# Mutations in a helical minibinder against a Thiothrix DUF4388 protein

The starting design was a helical minibinder of 83 residues, and it could not be placed on its target with any confidence. That target was a DUF4388 domain-containing protein from Thiothrix, possibly represented here by a single domain. All structures and binding effects described below are model predictions, and experiments might show something different.

Target sequence: MPNRDYHPYLVLWNGLMDAVVQKLSGTFLIATHDNASCRFALEKGRLTHCTFSRLHGEDALLAFTTIQAGRYSFNQQTYPFRSVAMVAHERAVELLGLPAEPEVKPSAPAGPKPVSGSLFTKEEMEALFGKFYFE

Starting binder sequence: SSSASAAELLEIMRRDLEILQSSDSEISEMLAAMLKDMLDDFEDLSSKSATEAKEEAEEELIKEMEQFSDELLDYKKKLKAQQ

This is the structural model for those sequences.
Amino acid sequence: MPNRDYHPYLVLWNGLMDAVVQKLSGTFLIATHDNASCRFALEKGRLTHCTFSRLHGEDALLAFTTIQAGRYSFNQQTYPFRSVAMVAHERAVELLGLPAEPEVKPSAPAGPKPVSGSLFTKEEMEALFGKFYFE
Amino acid sequence: SSSASAAELLEIMRRDLEILQSSDSEISEMLAAMLKDMLDDFEDLSSKSATEAKEEAEEELIKEMEQFSDELLDYKKKLKAQQ
């Protein structure tokens, strides 16, 4: 149980995707409940770098998906990253389980809600829980 | 050599870590976690056998740490003014 108002992974993930959708430029900062740091560099909504603790790049992206709880903030100030922390935006979105465009939809029985895709509102995230999408 | 300069930088950053950890601010917590991870990353890297790749990684990390320390300067002044 975190001692602070830490958020579960899905809240952190949604916060990051909000910054992407809003096309923000700056740094998405995360402090995990166990005192590690994770940060993403964004340029006009595009992910350019990721560092998690001492991991960089795709290793850091994968580690981000393992966060149990944390706090986050977005800061317009740019912080430096090592060159090994560079990620391709499209690859980062793929690894985080987010499509750059709507997924191939199955022949749903007329329920638009079951169509997995680009729905990342806070309300719909809670209703659908990203686990269904991630799996 | 760059190791003497790195020793001074590490001392500054460890002091900055103490300042950030003494604050109850949410952003101070996040910056402290970042600073601690940079210091740990450097310690891990420095403990490895000398190679050309290690030396290049150390130089890049020192540059990152210097830039981070410089960008913290205004925030540290802000913290002192509030306290």

Each variant was made from the best design so far and compared with it. Mutated positions always belong to the binder.

1. Mutating glutamate 26 to glutamine and methionine 34 to phenylalanine, both in the second helix, was predicted to be deleterious. The pair removed a charge and introduced a rigid aromatic ring. Neither design had a reliable placement, so no contact could explain the result, and the starting design was kept.

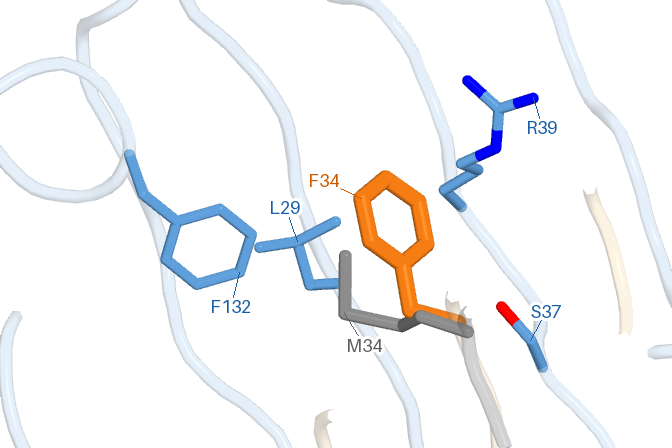
Methionine 34 to phenylalanine near target Leu29, Ser37 and Arg39, with the old binder laid onto the new pose, the old side chain in gray, the new one in orange and target residues in blue. Each close-up shows one of several predicted models, with close polar atoms joined by dashes; the text counts only contacts that most of the models share.

2. With glutamate 29 changed to lysine in the second helix and glutamine 67 to asparagine in the third, the modelled interface deteriorated. One mutation reversed a charge and the other shortened an amide side chain. The binding geometry remained uncertain, and both were discarded.

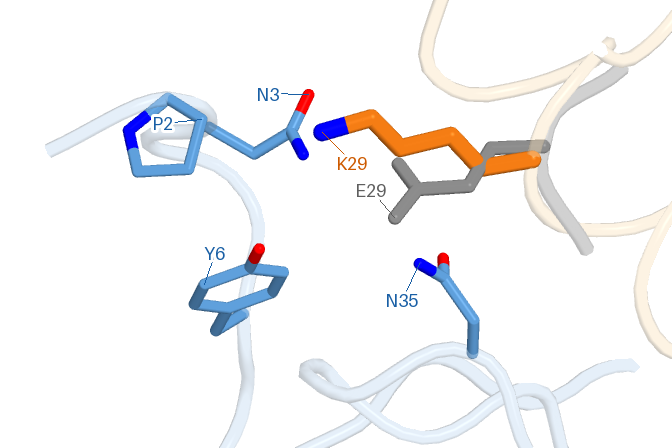
Glutamate 29 to lysine near target Asn3, Tyr6 and Asn35, with the old binder overlaid on the new pose.

3. Changing aspartate 37 to phenylalanine and aspartate 44 to tryptophan was predicted to destabilize the complex. Large aromatic groups replaced small acids on the second helix, but without a dependable pose the cause could not be traced. Both aspartates were retained.

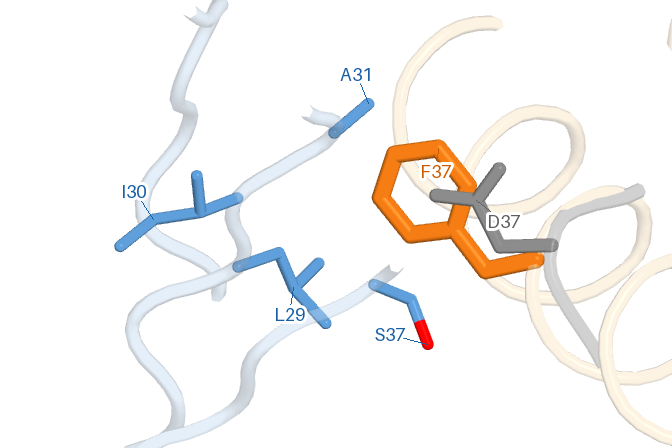
Aspartate 37 to phenylalanine near target Leu29, Ala31 and Ser37, with the old binder overlaid on the new pose.

4. Aspartate 37 to glutamine was predicted to be neutral. The longer, uncharged side chain left the binder's position as uncertain as before, and the starting design remained the best so far.

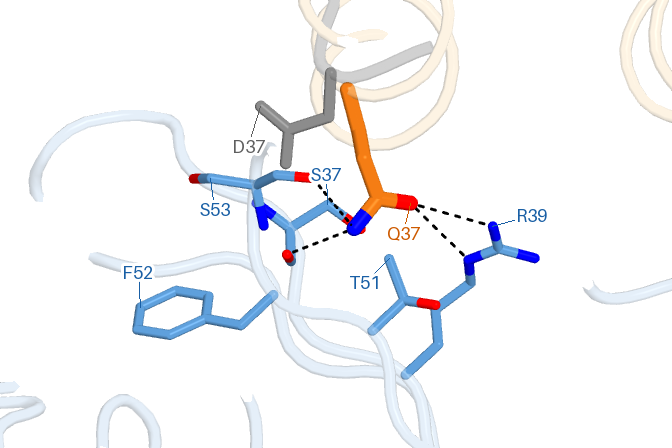
Aspartate 37 to glutamine near target Ser37, Arg39 and Ser53, with the old binder superimposed on the new pose.

5. The variant combining leucine 31 to aspartate with glutamate 64 to glutamine was predicted to be deleterious. It added an acid to the second helix and removed one from the third. No trustworthy contacts were available to interpret, and it was set aside.

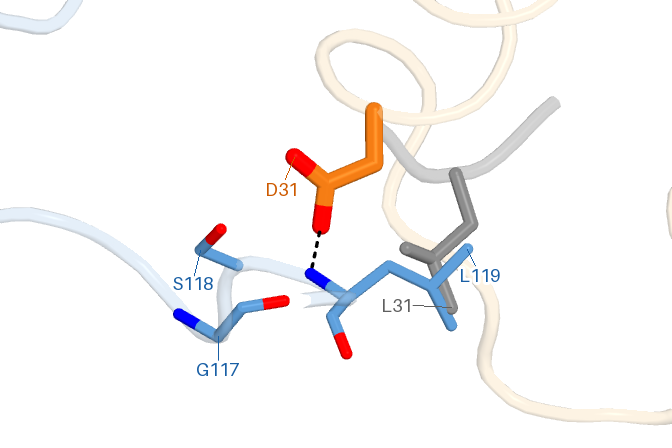
Leucine 31 to aspartate near target Gly117, Ser118 and Leu119, with the old binder superimposed on the new pose.

6. When leucine 31 was mutated to histidine and aspartate 41 to glutamate, the modelled interface improved greatly. The binder now adopted a well-defined position, with its second helix across the target's strands and neighbouring loops. His31 lay against target Tyr79 and hydrogen-bonded to it, a dual role unavailable to leucine. Glu41 rested on target Arg54 and formed a salt bridge with Arg82, perhaps because it reached farther than aspartate. Their contributions could not be separated, and both were carried forward.

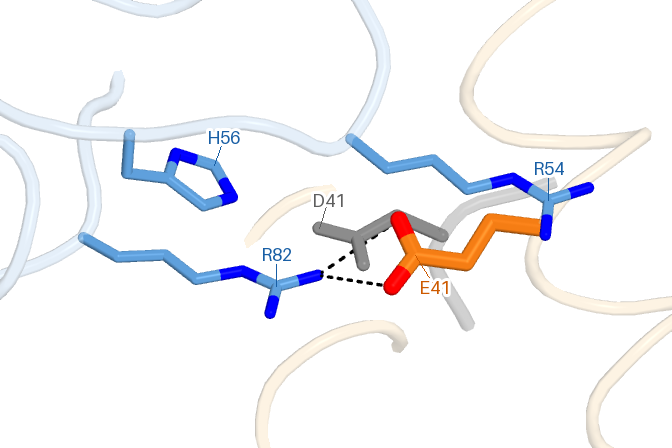
Aspartate 41 to glutamate, shown with target Arg54, His56 and Arg82.

7. Isoleucine 27 to methionine was predicted to stabilize the complex. At this site in the second helix, isoleucine had only grazed target Leu29, Ser73 and Asn75, whereas methionine settled against Leu29. Its longer, flexible side chain probably reached this hydrophobic strand residue more easily. The variant became the best design so far.

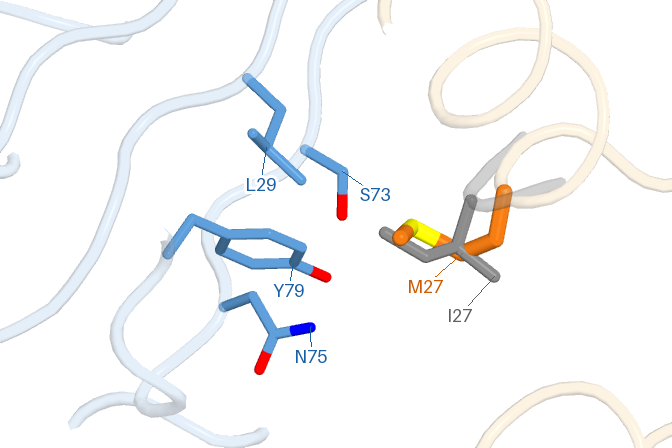
Isoleucine 27 to methionine, with target Leu29, Ser73, Asn75 and Tyr79.

8. After mutation of methionine 34 to leucine, the modelled interface deteriorated. Methionine had contacted target Ser37, Arg39 and Tyr79, while leucine kept only Arg39. Both side chains are nonpolar, so the difference was probably one of shape, with leucine covering less of the strand around Ser37. Met34 was retained.

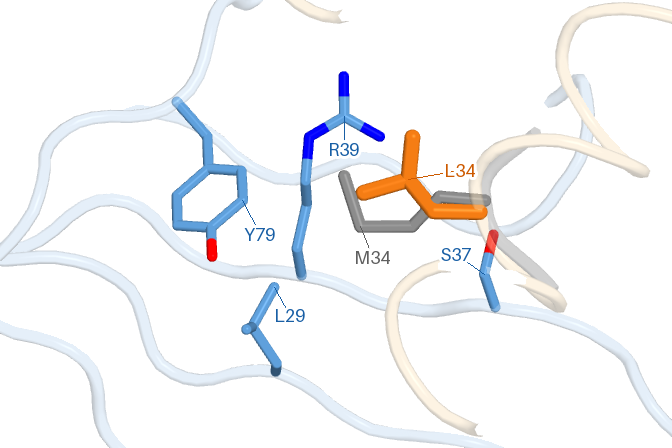
Methionine 34 to leucine, with target Leu29, Ser37, Arg39 and Tyr79.

9. Glutamate 26 to aspartate, glutamate 41 to leucine and glutamate 71 to histidine were together predicted to be deleterious. Asp26 preserved the salt bridge to target Arg71, and His71, in the third helix, extended its hydrogen bonding and packing from target Gln77 to Tyr79. Leu41 still touched target Arg54 but could not pair with Arg82, and binder Glu29 no longer rested on target Tyr6. The missing salt bridge was a plausible cause, though not an isolated one. The variant was dropped.

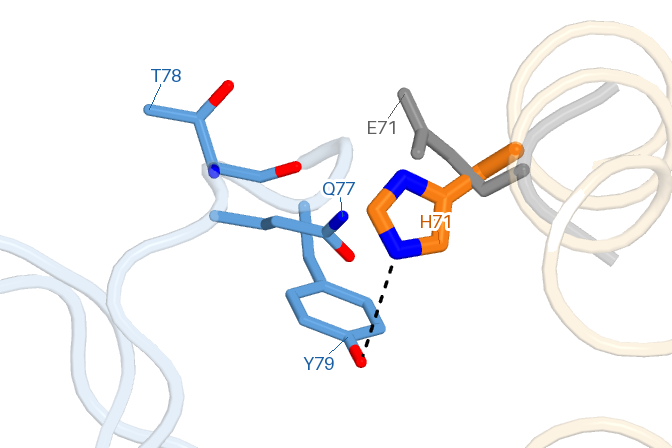
Glutamate 71 to histidine beside target Gln77, Thr78 and Tyr79.

10. Mutation of glutamate 29 to isoleucine and glutamate 60 to tyrosine was predicted to destabilize the complex severely. Glu29 had formed salt bridges with target Arg4 and Arg71, hydrogen-bonded to Tyr6 and touched Ala31. Glu60, in the third helix, had paired with target Arg82. Neither replacement carried a charge, and the binder could no longer be placed reliably. The more extensive network around Glu29 suggested that it was the greater loss, although the variant could not establish this. Both glutamates were kept.

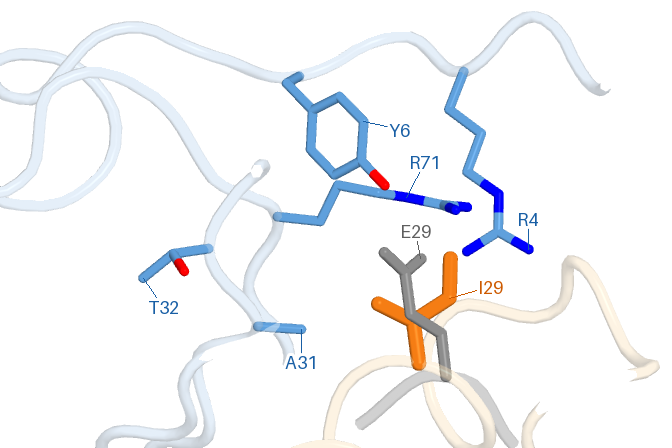
Glutamate 29 to isoleucine near target Arg4, Tyr6 and Arg71, with the variant laid onto the earlier design's pose.

11. Alanine 33 to threonine, combined with phenylalanine 68 to methionine, left the modelled interface about as good as before. Thr33 added target Ala31 and Asn35 to alanine's contact with Ser37, and Met68, in the third helix, reached Pro80 as well as Tyr79. Binder Met34 also met target Leu29, while binder Glu29 lost its packing against Tyr6. The wider contact brought no net predicted gain, and neither mutation was adopted.

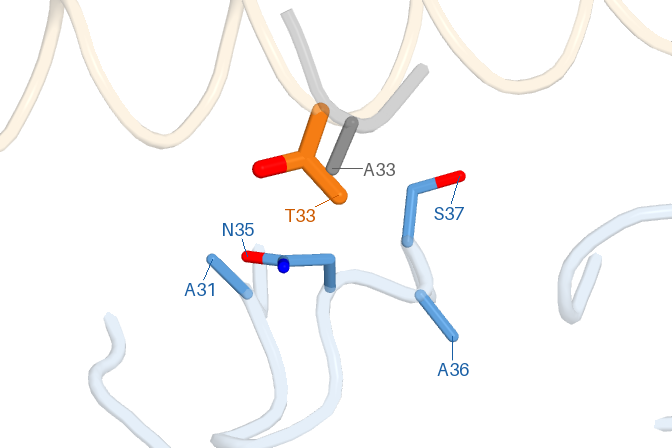
Alanine 33 to threonine, with target Ala31, Asn35 and Ser37.

12. On changing methionine 30 to alanine, methionine 38 to leucine and alanine 57 to leucine, the modelled interface deteriorated. Met30 had spread over target Leu29, Ala31, Arg71, Tyr72 and Ser73, of which alanine reached only Leu29. Positions 38 and 57 had little or no target contact in either design. The binder shifted, gaining hydrogen bonds through Asp24 and Glu26 but losing the Glu26 salt bridge and some packing by Met27 and Glu29. Removing bulk at position 30 was the likeliest explanation, and the variant was rejected.

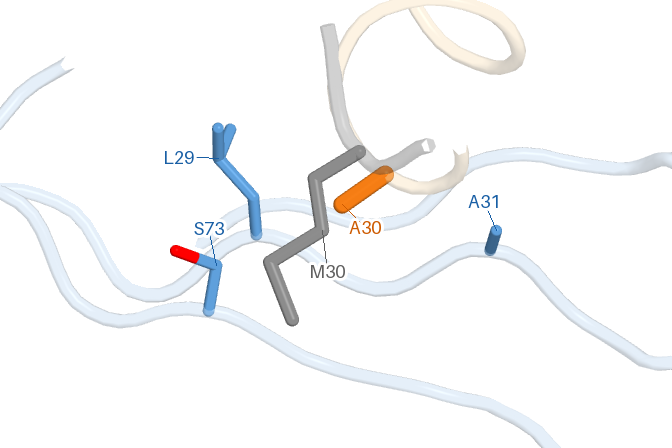
Methionine 30 to alanine near target Leu29, Ala31 and Ser73, with the old binder overlaid on the new pose.

13. Glutamate 26 to leucine, together with methionine 30 to isoleucine, was predicted to be beneficial. Leu26 gave up the salt bridge to target Arg71 but still lay against that residue, whose long aliphatic stem can accommodate a nonpolar neighbour. Ile30 touched only target Leu29 and Tyr72, and binder Met27 lost its hold on Leu29. These reduced contacts did not explain the gain, although leucine may have been easier to bury than glutamate. The pair was carried forward.

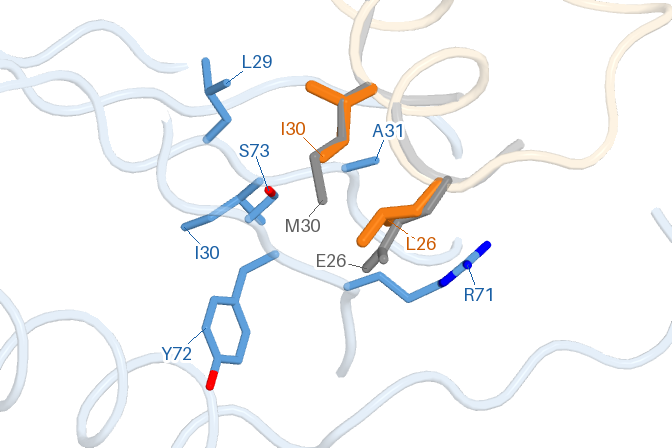
Methionine 30 to isoleucine and glutamate 26 to leucine, with target Leu29, Ala31, Arg71 and Tyr72.

14. Aspartate 24 to glycine, in the loop preceding the second helix, was predicted to be neutral. The salt bridge to target Arg4 disappeared, while binder Glu60 gained a hydrogen bond to target Ser83. The ion pair therefore seemed dispensable, or its loss was offset. Asp24 stayed in the design.

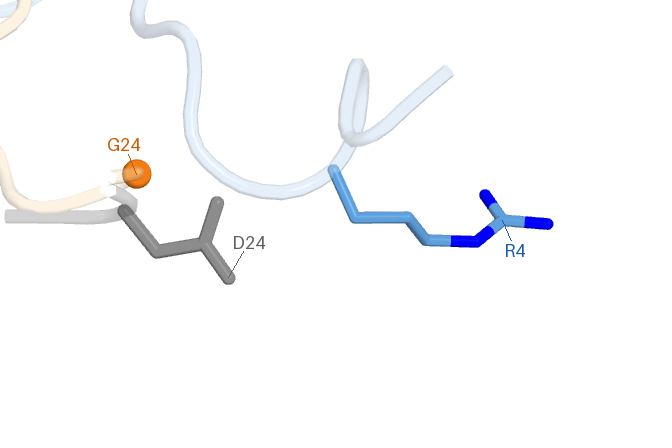
Aspartate 24 to glycine, shown with target Arg4.

15. The predicted stability of the complex changed little with aspartate 40 to tyrosine and glutamate 60 to glutamine. Tyr40, in the second helix, leaned on target Arg54, which aspartate had only brushed. Glu60 had been at the fringe of target Arg82 and Ser83 in this design, and glutamine remained just as marginal at Arg82. Both positions appeared tolerant, and neither mutation was kept.

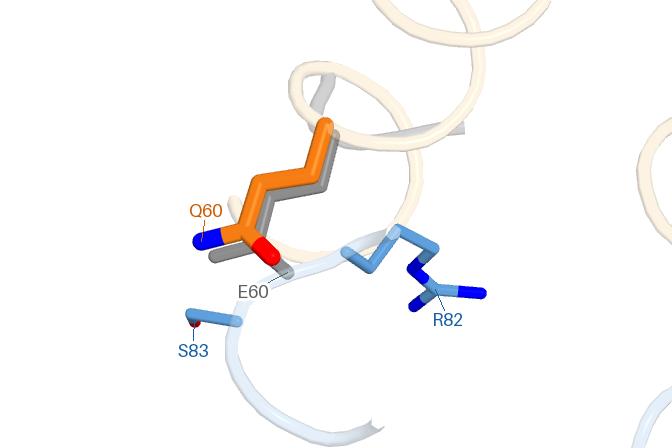
Glutamate 60 to glutamine near target Arg82 and Ser83.

16. Methionine 34 to isoleucine was predicted to be neutral. Like leucine earlier, isoleucine lost target Tyr79, but it held Ser37 as well as Arg39, which suggested that covering Ser37 mattered more. Elsewhere, binder Glu60 gained a hydrogen bond to target Ser83, and Glu64 lost its salt bridge to Arg82. The best design so far was unchanged.

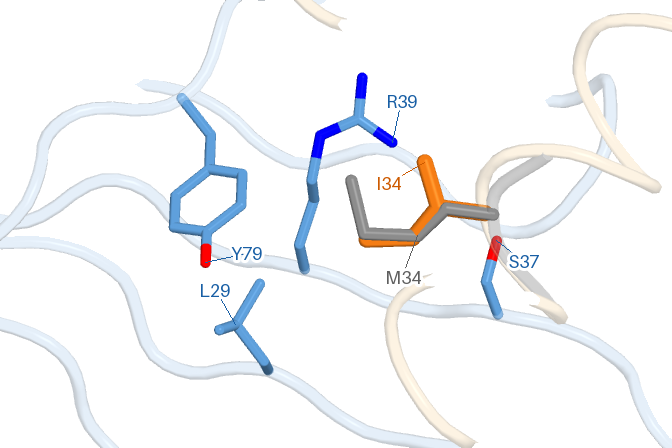
Methionine 34 to isoleucine, with target Leu29, Ser37, Arg39 and Tyr79.

17. When methionine 34 to isoleucine was combined with glutamate 71 to isoleucine and lysine 77 to alanine, the modelled interface improved. Ile34 behaved as before, and binder Glu64 again lost its salt bridge to target Arg82. Ile71 exchanged a hydrogen bond to target Gln77 for packing against Gln77 and Tyr79, while binder position 77 made no lasting target contact as either residue. Since Ile34 alone had been neutral, nonpolar cover of the tyrosine by Ile71 was the most plausible source, though an indirect effect of Ala77 could not be excluded. All three were carried forward.

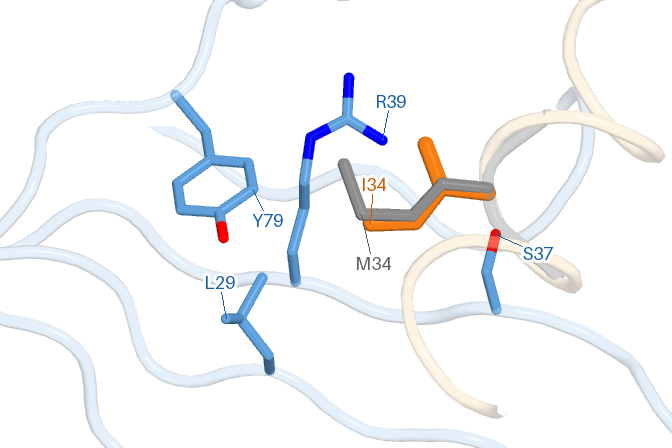
Methionine 34 to isoleucine near target Ser37, Arg39 and Tyr79, with the old binder laid onto the new pose.

18. Shortening glutamate 64 to aspartate had no appreciable effect on the modelled interface. Glutamate had formed a salt bridge with target Arg39 and lain against Pro80 and Arg82. Aspartate kept Pro80 and hydrogen-bonded to the Arg82 backbone instead. Binder Ile30 also gained contact with target Tyr72, and Glu60 a hydrogen bond to the Ser83 backbone. The gains and losses apparently balanced, and Glu64 was retained.

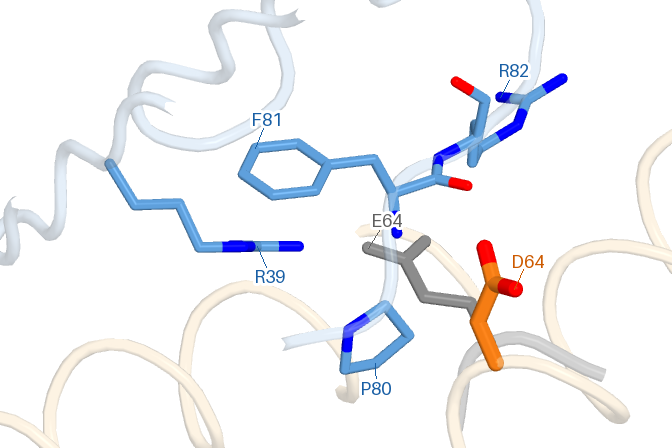
Glutamate 64 to aspartate, with target Arg39, Pro80 and Arg82.

19. Leucine 26 to isoleucine was predicted to be neutral. Isoleucine maintained the contact with target Arg71 and added Tyr72, so either branched nonpolar side chain seemed to suit this strand. Leu26 was kept.

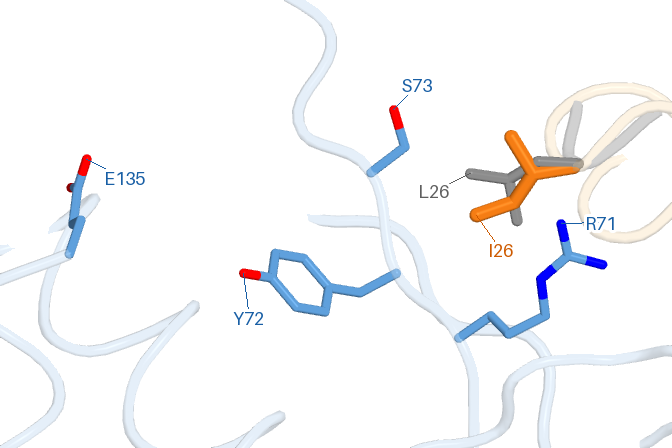
Leucine 26 to isoleucine, with target Arg71, Tyr72 and Ser73.

The best design overall was variant 17, which differed from the start by Leu26, Met27, Ile30, His31, Ile34, Glu41, Ile71 and Ala77. Its modelled interface was confidently defined and far better than that of the starting design.

Final binder sequence: SSSASAAELLEIMRRDLEILQSSDSLMSEIHAAILKDMLDEFEDLSSKSATEAKEEAEEELIKEMEQFSDILLDYKAKLKAQQ

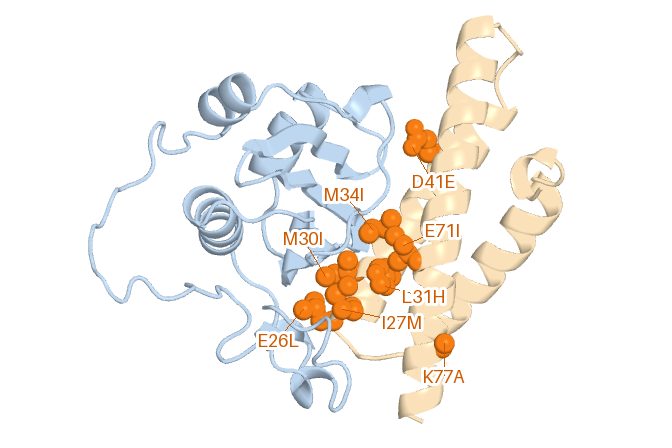
The whole final complex, with the target in pale blue, the binder in pale orange and the side chains that differ from the start as orange spheres.

The predictions favored a helix that laid nonpolar side chains across the target's strands. Binder position 26 accepted leucine or isoleucine against target Arg71, position 30 suited isoleucine over Leu29, and position 34 took methionine or isoleucine over Ser37 and Arg39. Methionine was preferred at position 27, although its contact did not persist. On the adjoining loop, target Tyr79 was covered by binder His31, Phe68 and Ile71, combining a hydrogen bond with aromatic and aliphatic packing, while binder Gln67 rested on Pro80.

Around this core, the predictions favored acids facing the target's arginines. Binder Glu29 engaged target Arg71 and Tyr6, and Glu41 engaged Arg54, His56 and Arg82. In support, binder Asp37 hydrogen-bonded to target Ser37 and Ser53, and Asp44, Glu60 and Glu64 paired with Arg54, Arg82 and Arg39, respectively. Charge appeared less important at positions 24, 26 and 60. The predictions argued against leucine at position 34 and, from combined mutations only, against alanine at position 30 or nonpolar replacements for Glu29 and Glu41.